The target is phosphoglycerate mutase, a member of an enzyme family known for moving phosphate between positions on glycerate. The site is largely helical and rich in charged side chains, and the binder is an antibody Fv.

Target sequence: MKLYFFRHGRTEWNEEGRIQGANGDSPLLESSIQQLEALGQHLSQTYFDAAYSSDLPRAVHTAQILLKQNQHPITLQETPALREWRLGRLEGRKIMELKALYPEEMRAFRHNLSQFHNNLFDAESLSDTTKRTCDFVKSLKGKELDTVLIVGHGANLTASIRTLLGNKPEELRKNGGLDNASVTILTTDDFEHYHLATWNDTSYLED

Starting heavy and light chains: VH: QVQLVESGAEVKKPGSSVKVSCKASGGSSSMYNLSWVRQAPGRGLEWMGRFIPVLGKTNYAQNFPGRVTITADKSTSTVYMELRSLTSDDTAVYYCARYDPEIDDIVWGQGTMVTVSS VL: AIRMTQSPSTLSASVGDRVTITCRASQTIDKELAWYQQKPGKAPKLLIYDASYRPSGVPSRFSGSGSGTEFTLTISSLQPDDFATYYCQQSDTGPTGTFGQGTRLEIK

Predicted complex (target, then binder):
Amino acid sequence: MKLYFFRHGRTEWNEEGRIQGANGDSPLLESSIQQLEALGQHLSQTYFDAAYSSDLPRAVHTAQILLKQNQHPITLQETPALREWRLGRLEGRKIMELKALYPEEMRAFRHNLSQFHNNLFDAESLSDTTKRTCDFVKSLKGKELDTVLIVGHGANLTASIRTLLGNKPEELRKNGGLDNASVTILTTDDFEHYHLATWNDTSYLED
Amino acid sequence: QVQLVESGAEVKKPGSSVKVSCKASGGSSSMYNLSWVRQAPGRGLEWMGRFIPVLGKTNYAQNFPGRVTITADKSTSTVYMELRSLTSDDTAVYYCARYDPEIDDIVWGQGTMVTVSS
Amino acid sequence: AIRMTQSPSTLSASVGDRVTITCRASQTIDKELAWYQQKPGKAPKLLIYDASYRPSGVPSRFSGSGSGTEFTLTISSLQPDDFATYYCQQSDTGPTGTFGQGTRLEIK
């Protein structure tokens, strides 16, 4: 199976430097909508057997834009399993403020997830977050799908894709994160071993 | 907006120590981290360390091994930086700095000139 | 400790020029980089944090880019007020906040 992962487009809270998580939300920027239309046109001839997204509005809207450009009509399936990391009391707050209050935890969340103490913020654990997303991907086994589109979120997809690739918790942030509207491509035959074909590709967004 | 007021200029002998204060007034909570940064005349900026109020912890730059102590007095909203075993290389302006949410920016103290004369 | 190296050390330019200053980290710091402007006798002023985010009140002619080990500050059209020294800083929330050695931007 070939898995196309997309991080949703850039939102107002992304622009403001605010954490969204699973309970925050903000609309896609108009400039990001235009970039997603171009990305969708670039992928218009790619055949997808199935399309999935997080059920959060920013991810749903991103997926709808990408699929609208495609030559092959396909119905989007939404799932809470692909939601962003629920970040509790960090949600809605500016990253610069949070760094000025909780520097060690912000470092852990951004650079070494094994050191992130989620209970301090009533946030989802690393294991719960990656399990729900990885279990969703593994649930595609036996559905006779060849190429799948998946739209999710930055923190969750970074952690979960690296987990599928066999990285340990302390390694999940080692190669950086995923940019808004980026494309990451995995392949797998057995849903146990995954090959990374492309990581965080934003070349389609160049003007 | 918070204001950061530092203690006055000091002249010190080699081998002695200096303790610079940074008092926060106005603005909101003292929960935000406070950093110390110095600048020798004609030289670049040098981060020395910070105080983390939420954890009651400090972080120190590695280029001051064992020479810097940062302490806080919550009752006076004052943070102190002590630099020990002074040499002429420690002659600098010493700044404190902190985030202020009202302006979404870093606020700096006026700077404290410390001169170490041989 | 992470070493931050700026280039060039000194840059001469004219009003209206596009100016680029580069910062290199000795190991990956992802996007944990800030840019500061400092004028003589003044405290530094934050221009950019998280490699590319501009705080409110900073003019739009300032932009930052990069990740990993290579970072760039760009001034799209130099103004008279922009002649100053510029510093990058590893701005992560860890135990270090290392500054680059600075880039002095002078009138040509």

Numbering runs sequentially along each chain, not by an antibody convention. The site centers on target Lys94 through His111, flanked by Arg10, Asn14 through Gly17, and residues from Arg173 to Asp179. All structures and binding effects here are computed predictions, not experimental findings. Each round modifies the parent sequence, the best design so far, which changes only when a variant improves on it.

## Round 1

With heavy-chain Y99I and light-chain Y49A, the binder is predicted to hold the target less firmly. Ile99 keeps the tyrosine's contacts with target Met96, Glu97 and Ala100, but Ala49 only grazes Met96. Less cover over that hydrophobic methionine may be the cost.

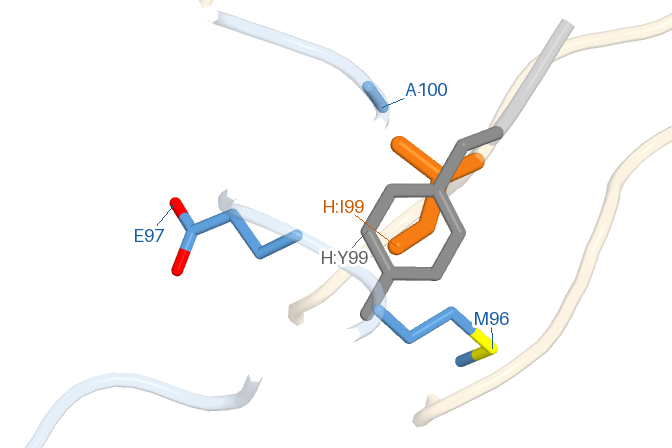
Heavy-chain Y99I beside target Met96, Glu97 and Ala100, with the old side chain gray, the new orange and target residues blue. Here and below, any dashes link polar atoms that lie close in one sampled model; the description keeps to bonds found in a majority of the models.

## Round 2

With heavy-chain R50K and L55V and light-chain K31Y and D50R in place, predicted binding falls. Light-chain Arg50 trades salt bridges to target Lys99 and Arg110 for likely repulsion from Arg110, and Tyr31 loses the bridge to target Asp179. Heavy-chain contacts with target Pro103 and Glu104 also fade.

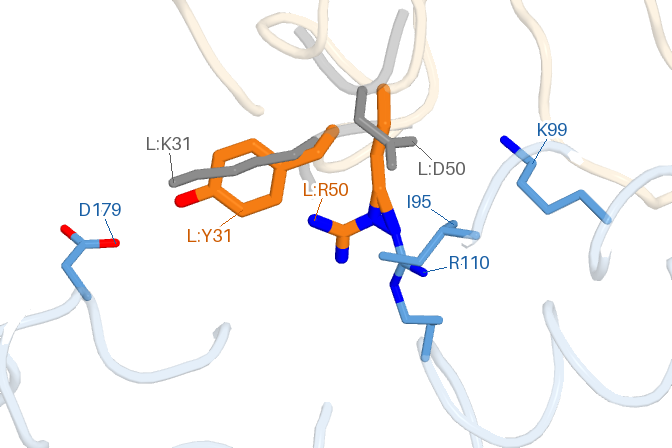
Light-chain D50R and K31Y near target Lys99, Arg110 and Asp179.

## Round 3

For heavy-chain P101Y and light-chain Y53R, the computed effect on binding is favorable, and both are carried forward. Tyr101 reaches target Glu97, where proline made no lasting contact. Arg53 hydrogen-bonds to the backbone of target Asn14 instead of Glu16. The new contacts apparently outweigh its nearness to positive target Arg10 and the loss of some heavy-chain Asn33 hydrogen bonds.

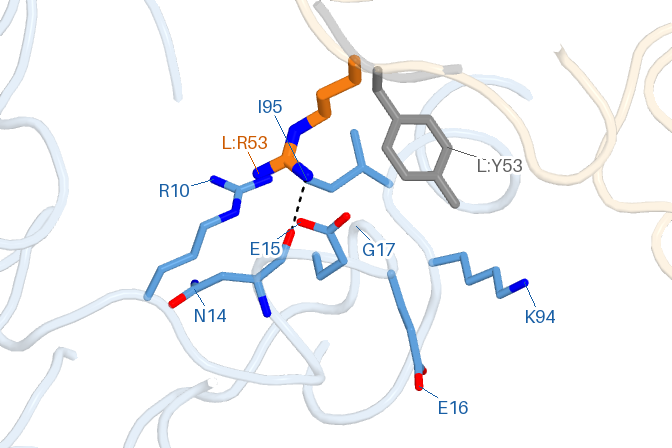
Light-chain Y53R among target Arg10, Asn14, Glu16 and Gly17.

## Round 4

Heavy-chain N33D and Y99V are predicted to make a much looser binder. The complex cannot be modelled reliably, so any explanation is tentative. Both original residues lie against target Ala100; aspartate may bring unwelcome charge there, while valine offers less surface toward Met96 and Glu97.

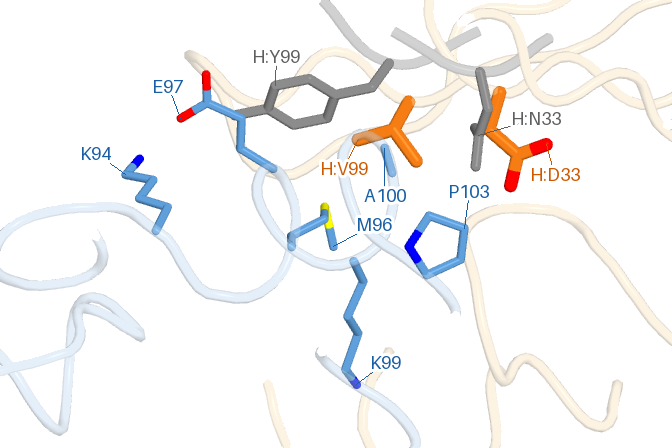
Heavy-chain Y99V and N33D with target Met96, Glu97 and Ala100.

## Round 5

Light-chain D30Y and E32D render the binder more potent in the prediction, and both join the parent sequence. Tyr30 meets target His111 as aspartate did, perhaps with a better-suited aromatic surface. The shorter Asp32 keeps its bonds to target Arg110 and His111 but loses Lys99, so the contacts do not fully explain the gain.

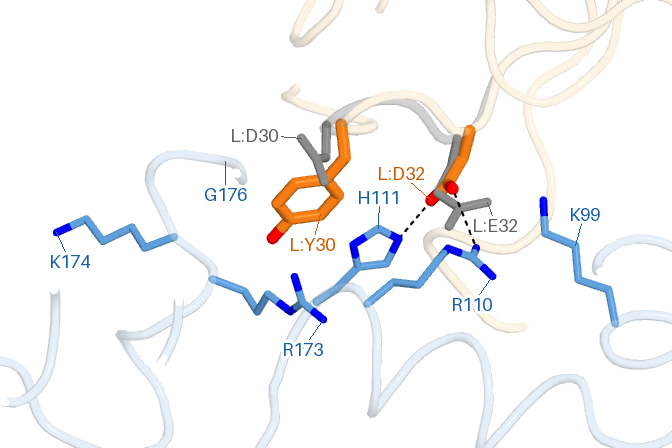
Light-chain E32D and D30Y near target Lys99, Arg110 and His111.

## Round 6

With heavy-chain Y32L and light-chain P95A, the modelled binder holds the target far less firmly, and its placement becomes uncertain. Tyr32 hydrogen-bonded to target Glu97, which leucine's side chain cannot do, and covered Ala100 and Leu101. Pro95 only brushed target Arg107, though it may shape its loop.

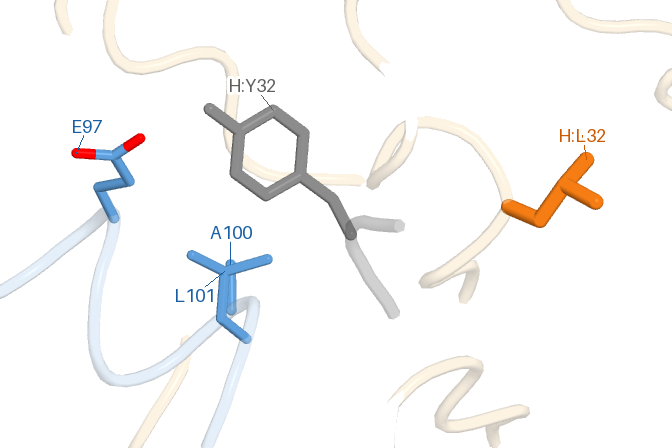
Heavy-chain Y32L, laid onto the earlier pose, beside target Glu97, Ala100 and Leu101.

## Round 7

With light-chain Y30D and R53Y in place, predicted binding falls sharply. Both restore starting residues. Asp30 still meets target His111, but Tyr53 gives up the Asn14 backbone hydrogen bond without recovering its original one to Glu16. This suggests that at least one of the discarded residues contributed to the earlier gains.

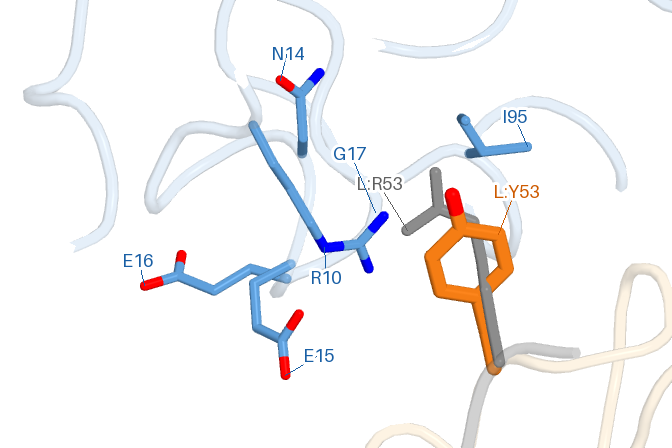
Light-chain R53Y near target Arg10, Asn14 and Glu15.

## Round 8

For heavy-chain V54L and L55V with light-chain D92Y and G94Q, the predicted effect is favorable, and all four enter the parent sequence. Tyr92 exchanges a salt bridge with target Lys99 for contact with His111 and a backbone hydrogen bond to Arg107, against which Gln94 now rests. Light-chain Tyr30 also gains target Gly176 and a hydrogen bond to the Lys174 backbone. Leu54 stays against target Leu101 and Tyr102, while Val55 leaves Glu104. The broader light-chain footprint plausibly accounts for the gain.

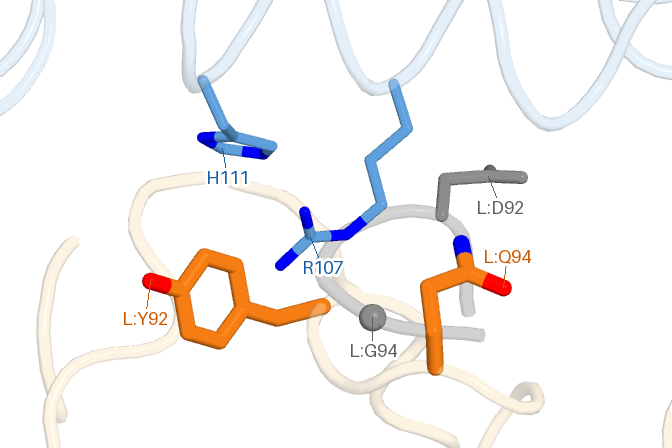
Light-chain D92Y and G94Q by target Arg107 and His111, with the old binder laid onto the new pose.

## Round 9

Light-chain S56R and Y92P likely make a looser binder, by prediction. Arg56 finds no steady partner. Proline, with neither an aromatic ring nor a backbone NH, loses Tyr92's contacts with target Arg107 and His111. Light-chain Tyr30 also releases target Lys174 and Gly176, and a new hydrogen bond from light-chain Gln94 to Arg107 apparently cannot compensate.

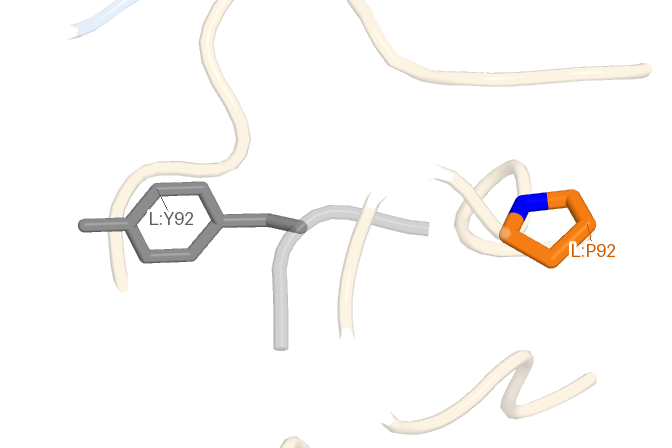
Light-chain Y92P, with the old binder laid onto the new pose and no target residue close enough to draw.

## Round 10

Heavy-chain I52T and Y101I leave predicted potency about the same, so the parent sequence stays. Thr52 still lies against target Pro103, and Ile101 against Glu97. These positions seem to need contact more than a particular side chain.

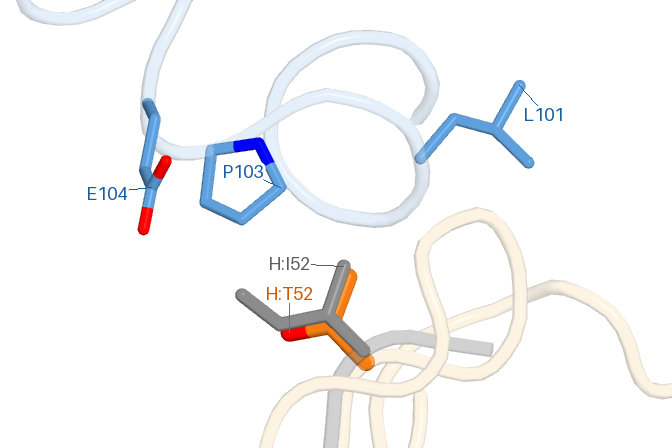
Heavy-chain I52T near target Leu101, Pro103 and Glu104.

## Round 11

With heavy-chain Y101R and light-chain Y30P, D32L and R53S, the binder is expected to hold the target far less firmly. Arg101 gains a salt bridge to target Glu97, but Leu32 cannot bond to Arg110 or His111, Pro30 loses Lys174 and Gly176, and Ser53 falls short of Asn14. These light-chain losses probably dominate.

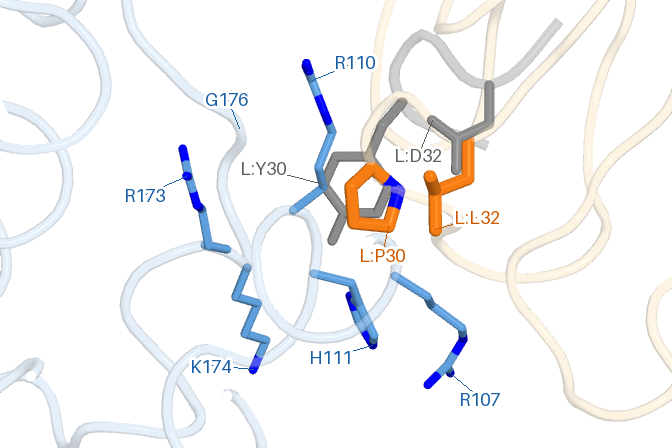
Light-chain Y30P and D32L near target Arg110, His111, Lys174 and Gly176.

## Round 12

With heavy-chain Y99K and light-chain Y49K in place, computed binding falls steeply, and no dependable complex emerges. Both tyrosines lay against target Met96. Lysines would put charge against that nonpolar side chain, near positive target Lys94 and Lys99, which may explain the drop.

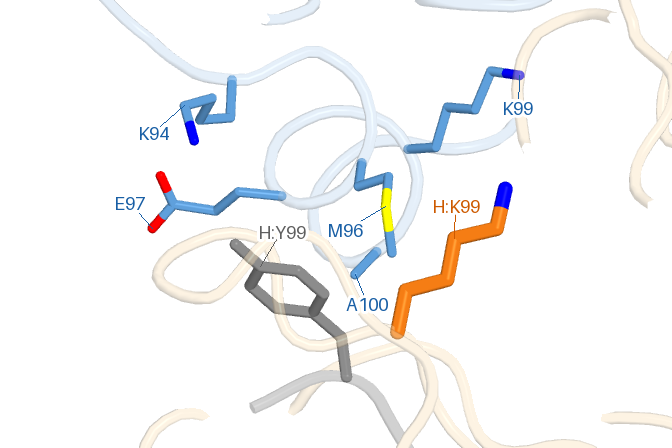
Heavy-chain Y99K, laid onto the earlier pose, near target Lys94, Met96, Glu97 and Lys99.

## Round 13

For heavy-chain Y32T and R50S with light-chain Y49F and Y92V, the predicted effect is strongly unfavorable. Thr32 loses target Glu97, Ser50 leaves Pro103, and Val92 loses His111 and the hydrogen bond to Arg107. Phe49 preserves the Met96 contact, so the smaller side chains are the likelier cause.

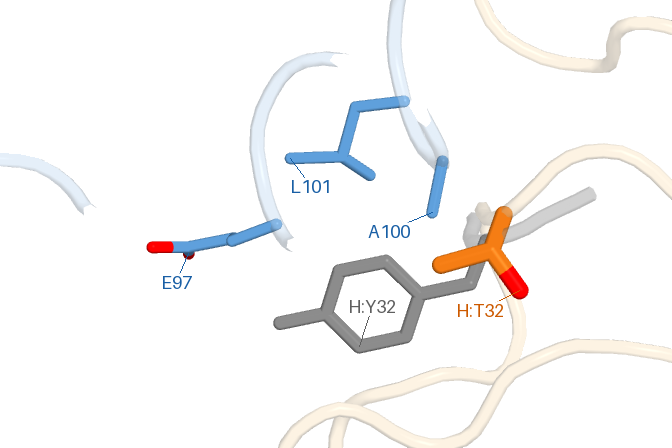
Heavy-chain Y32T beside target Glu97, Ala100 and Leu101.

## Round 14

Heavy-chain D104L and light-chain Y30W are expected to make a looser binder. Leu104 forfeits the salt bridge to target Lys94. Trp30 still covers target His111, Lys174 and Gly176 and adds Asn175, but loses the Lys174 backbone hydrogen bond. Extra bulk seems a poor substitute for these polar bonds.

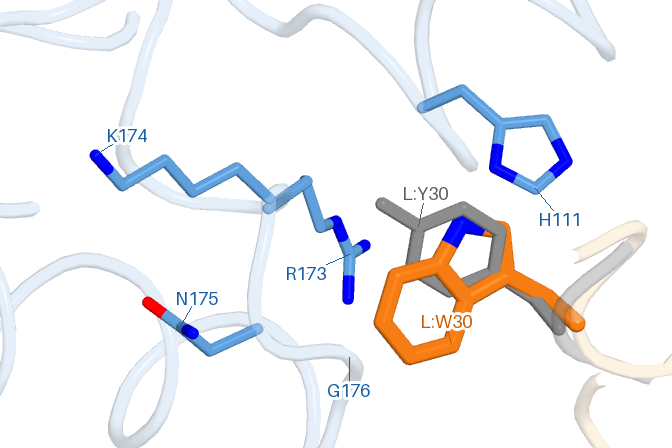
Light-chain Y30W among target His111, Lys174, Asn175 and Gly176.

## Round 15

Heavy-chain Y32I with light-chain D50L, R53Y and S56P renders the modelled binder far less potent. Ile32 retains only target Leu101. Leu50 meets target Ile95 but abandons Lys99 and Arg110, and Tyr53 loses Asn14; Pro56 makes no lasting contact. Light-chain Asp32 and Ser91 pick up Lys99, apparently too little to offset the lost polar bonds.

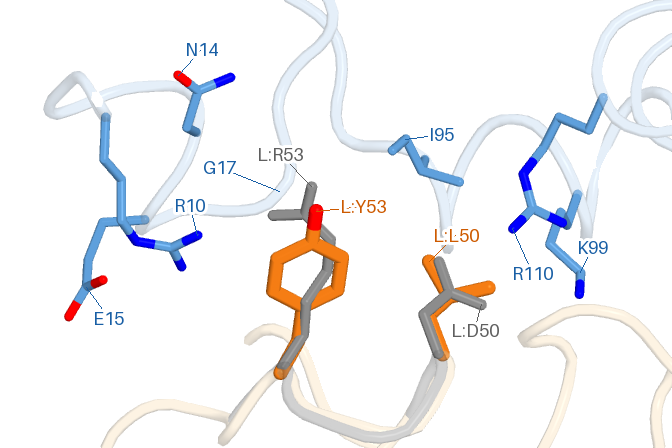
Light-chain R53Y and D50L near target Asn14, Ile95, Lys99 and Arg110.

## Round 16

With heavy-chain K57N, Y101F and D104I and light-chain Y30S, the binder is predicted to hold the target much less firmly. Neutral Asn57 and Ile104 lose salt bridges to target Glu104 and Lys94, respectively. Phe101 only skims target Glu97, and Ser30 scarcely reaches His111. The losses are too widespread to blame on one replacement.

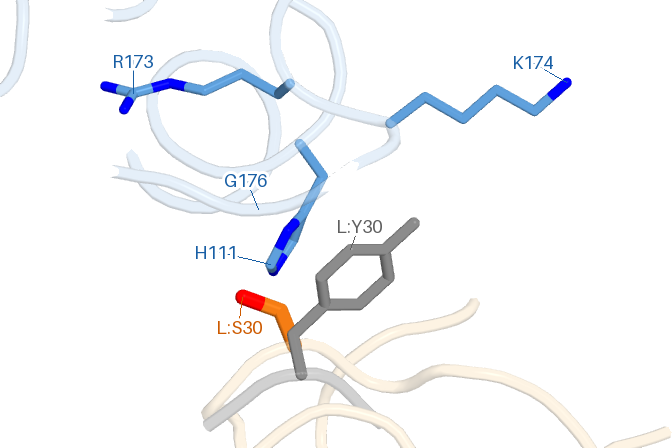
Light-chain Y30S near target His111, Lys174 and Gly176.

## Round 17

With light-chain D50E and P55V in place, predicted binding stays about level, and neither is kept. Glu50 preserves the salt bridges to target Lys99 and Arg110, suggesting that charge matters more than length here. Val55 draws back from target Met96 at little apparent net cost.

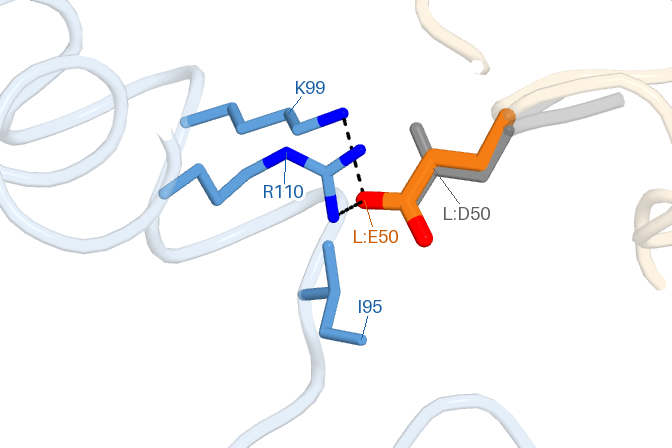
Light-chain D50E beside target Ile95, Lys99 and Arg110.

## What the predictions favor

The best design comes from round 8 and is predicted to bind far better than the start, with a confidently modelled interface. It carries heavy-chain V54L, L55V and P101Y, and light-chain D30Y, E32D, Y53R, D92Y and G94Q.

Final sequences: VH: QVQLVESGAEVKKPGSSVKVSCKASGGSSSMYNLSWVRQAPGRGLEWMGRFIPLVGKTNYAQNFPGRVTITADKSTSTVYMELRSLTSDDTAVYYCARYDYEIDDIVWGQGTMVTVSS VL: AIRMTQSPSTLSASVGDRVTITCRASQTIYKDLAWYQQKPGKAPKLLIYDASRRPSGVPSRFSGSGSGTEFTLTISSLQPDDFATYYCQQSYTQPTGTFGQGTRLEIK

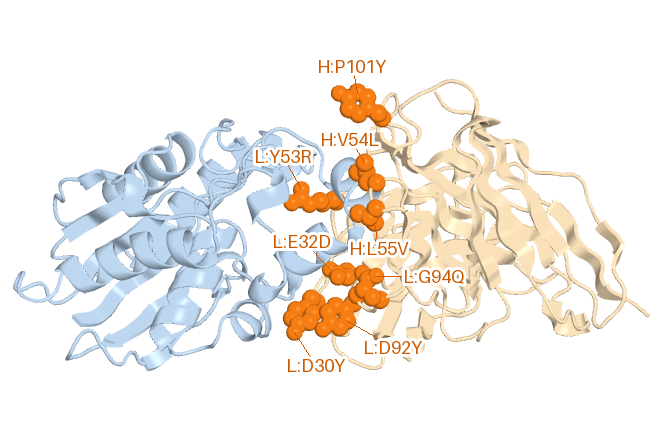
The final complex, with the target pale blue, the binder pale orange and side chains changed from the start as orange spheres.

Because replacements always came in groups, each positional preference is an inference. The predictions favor aromatic cover over target Met96 and Ala100, from heavy-chain Tyr32 and Tyr99 and light-chain Tyr49, with Tyr32 also hydrogen-bonding to Glu97. Around target His111 and Arg107 they favor tyrosines at light-chain 30 and 92, and toward the Asn14 backbone, arginine at light-chain 53.

They also favor matched charges: acids at light-chain 32 and 50 facing target Arg110 and Lys99, heavy-chain Asp104 facing Lys94, and lysines at heavy-chain 57 and light-chain 31 facing Glu104 and Asp179. Heavy-chain 52 and 101 appear more tolerant. The changes to avoid are shrinking the interface tyrosines at heavy-chain 32 and 99 or light-chain 30, 49 and 92, placing charge against target Met96 or Ala100, and swapping the salt-bridging acids for hydrophobic or positive side chains.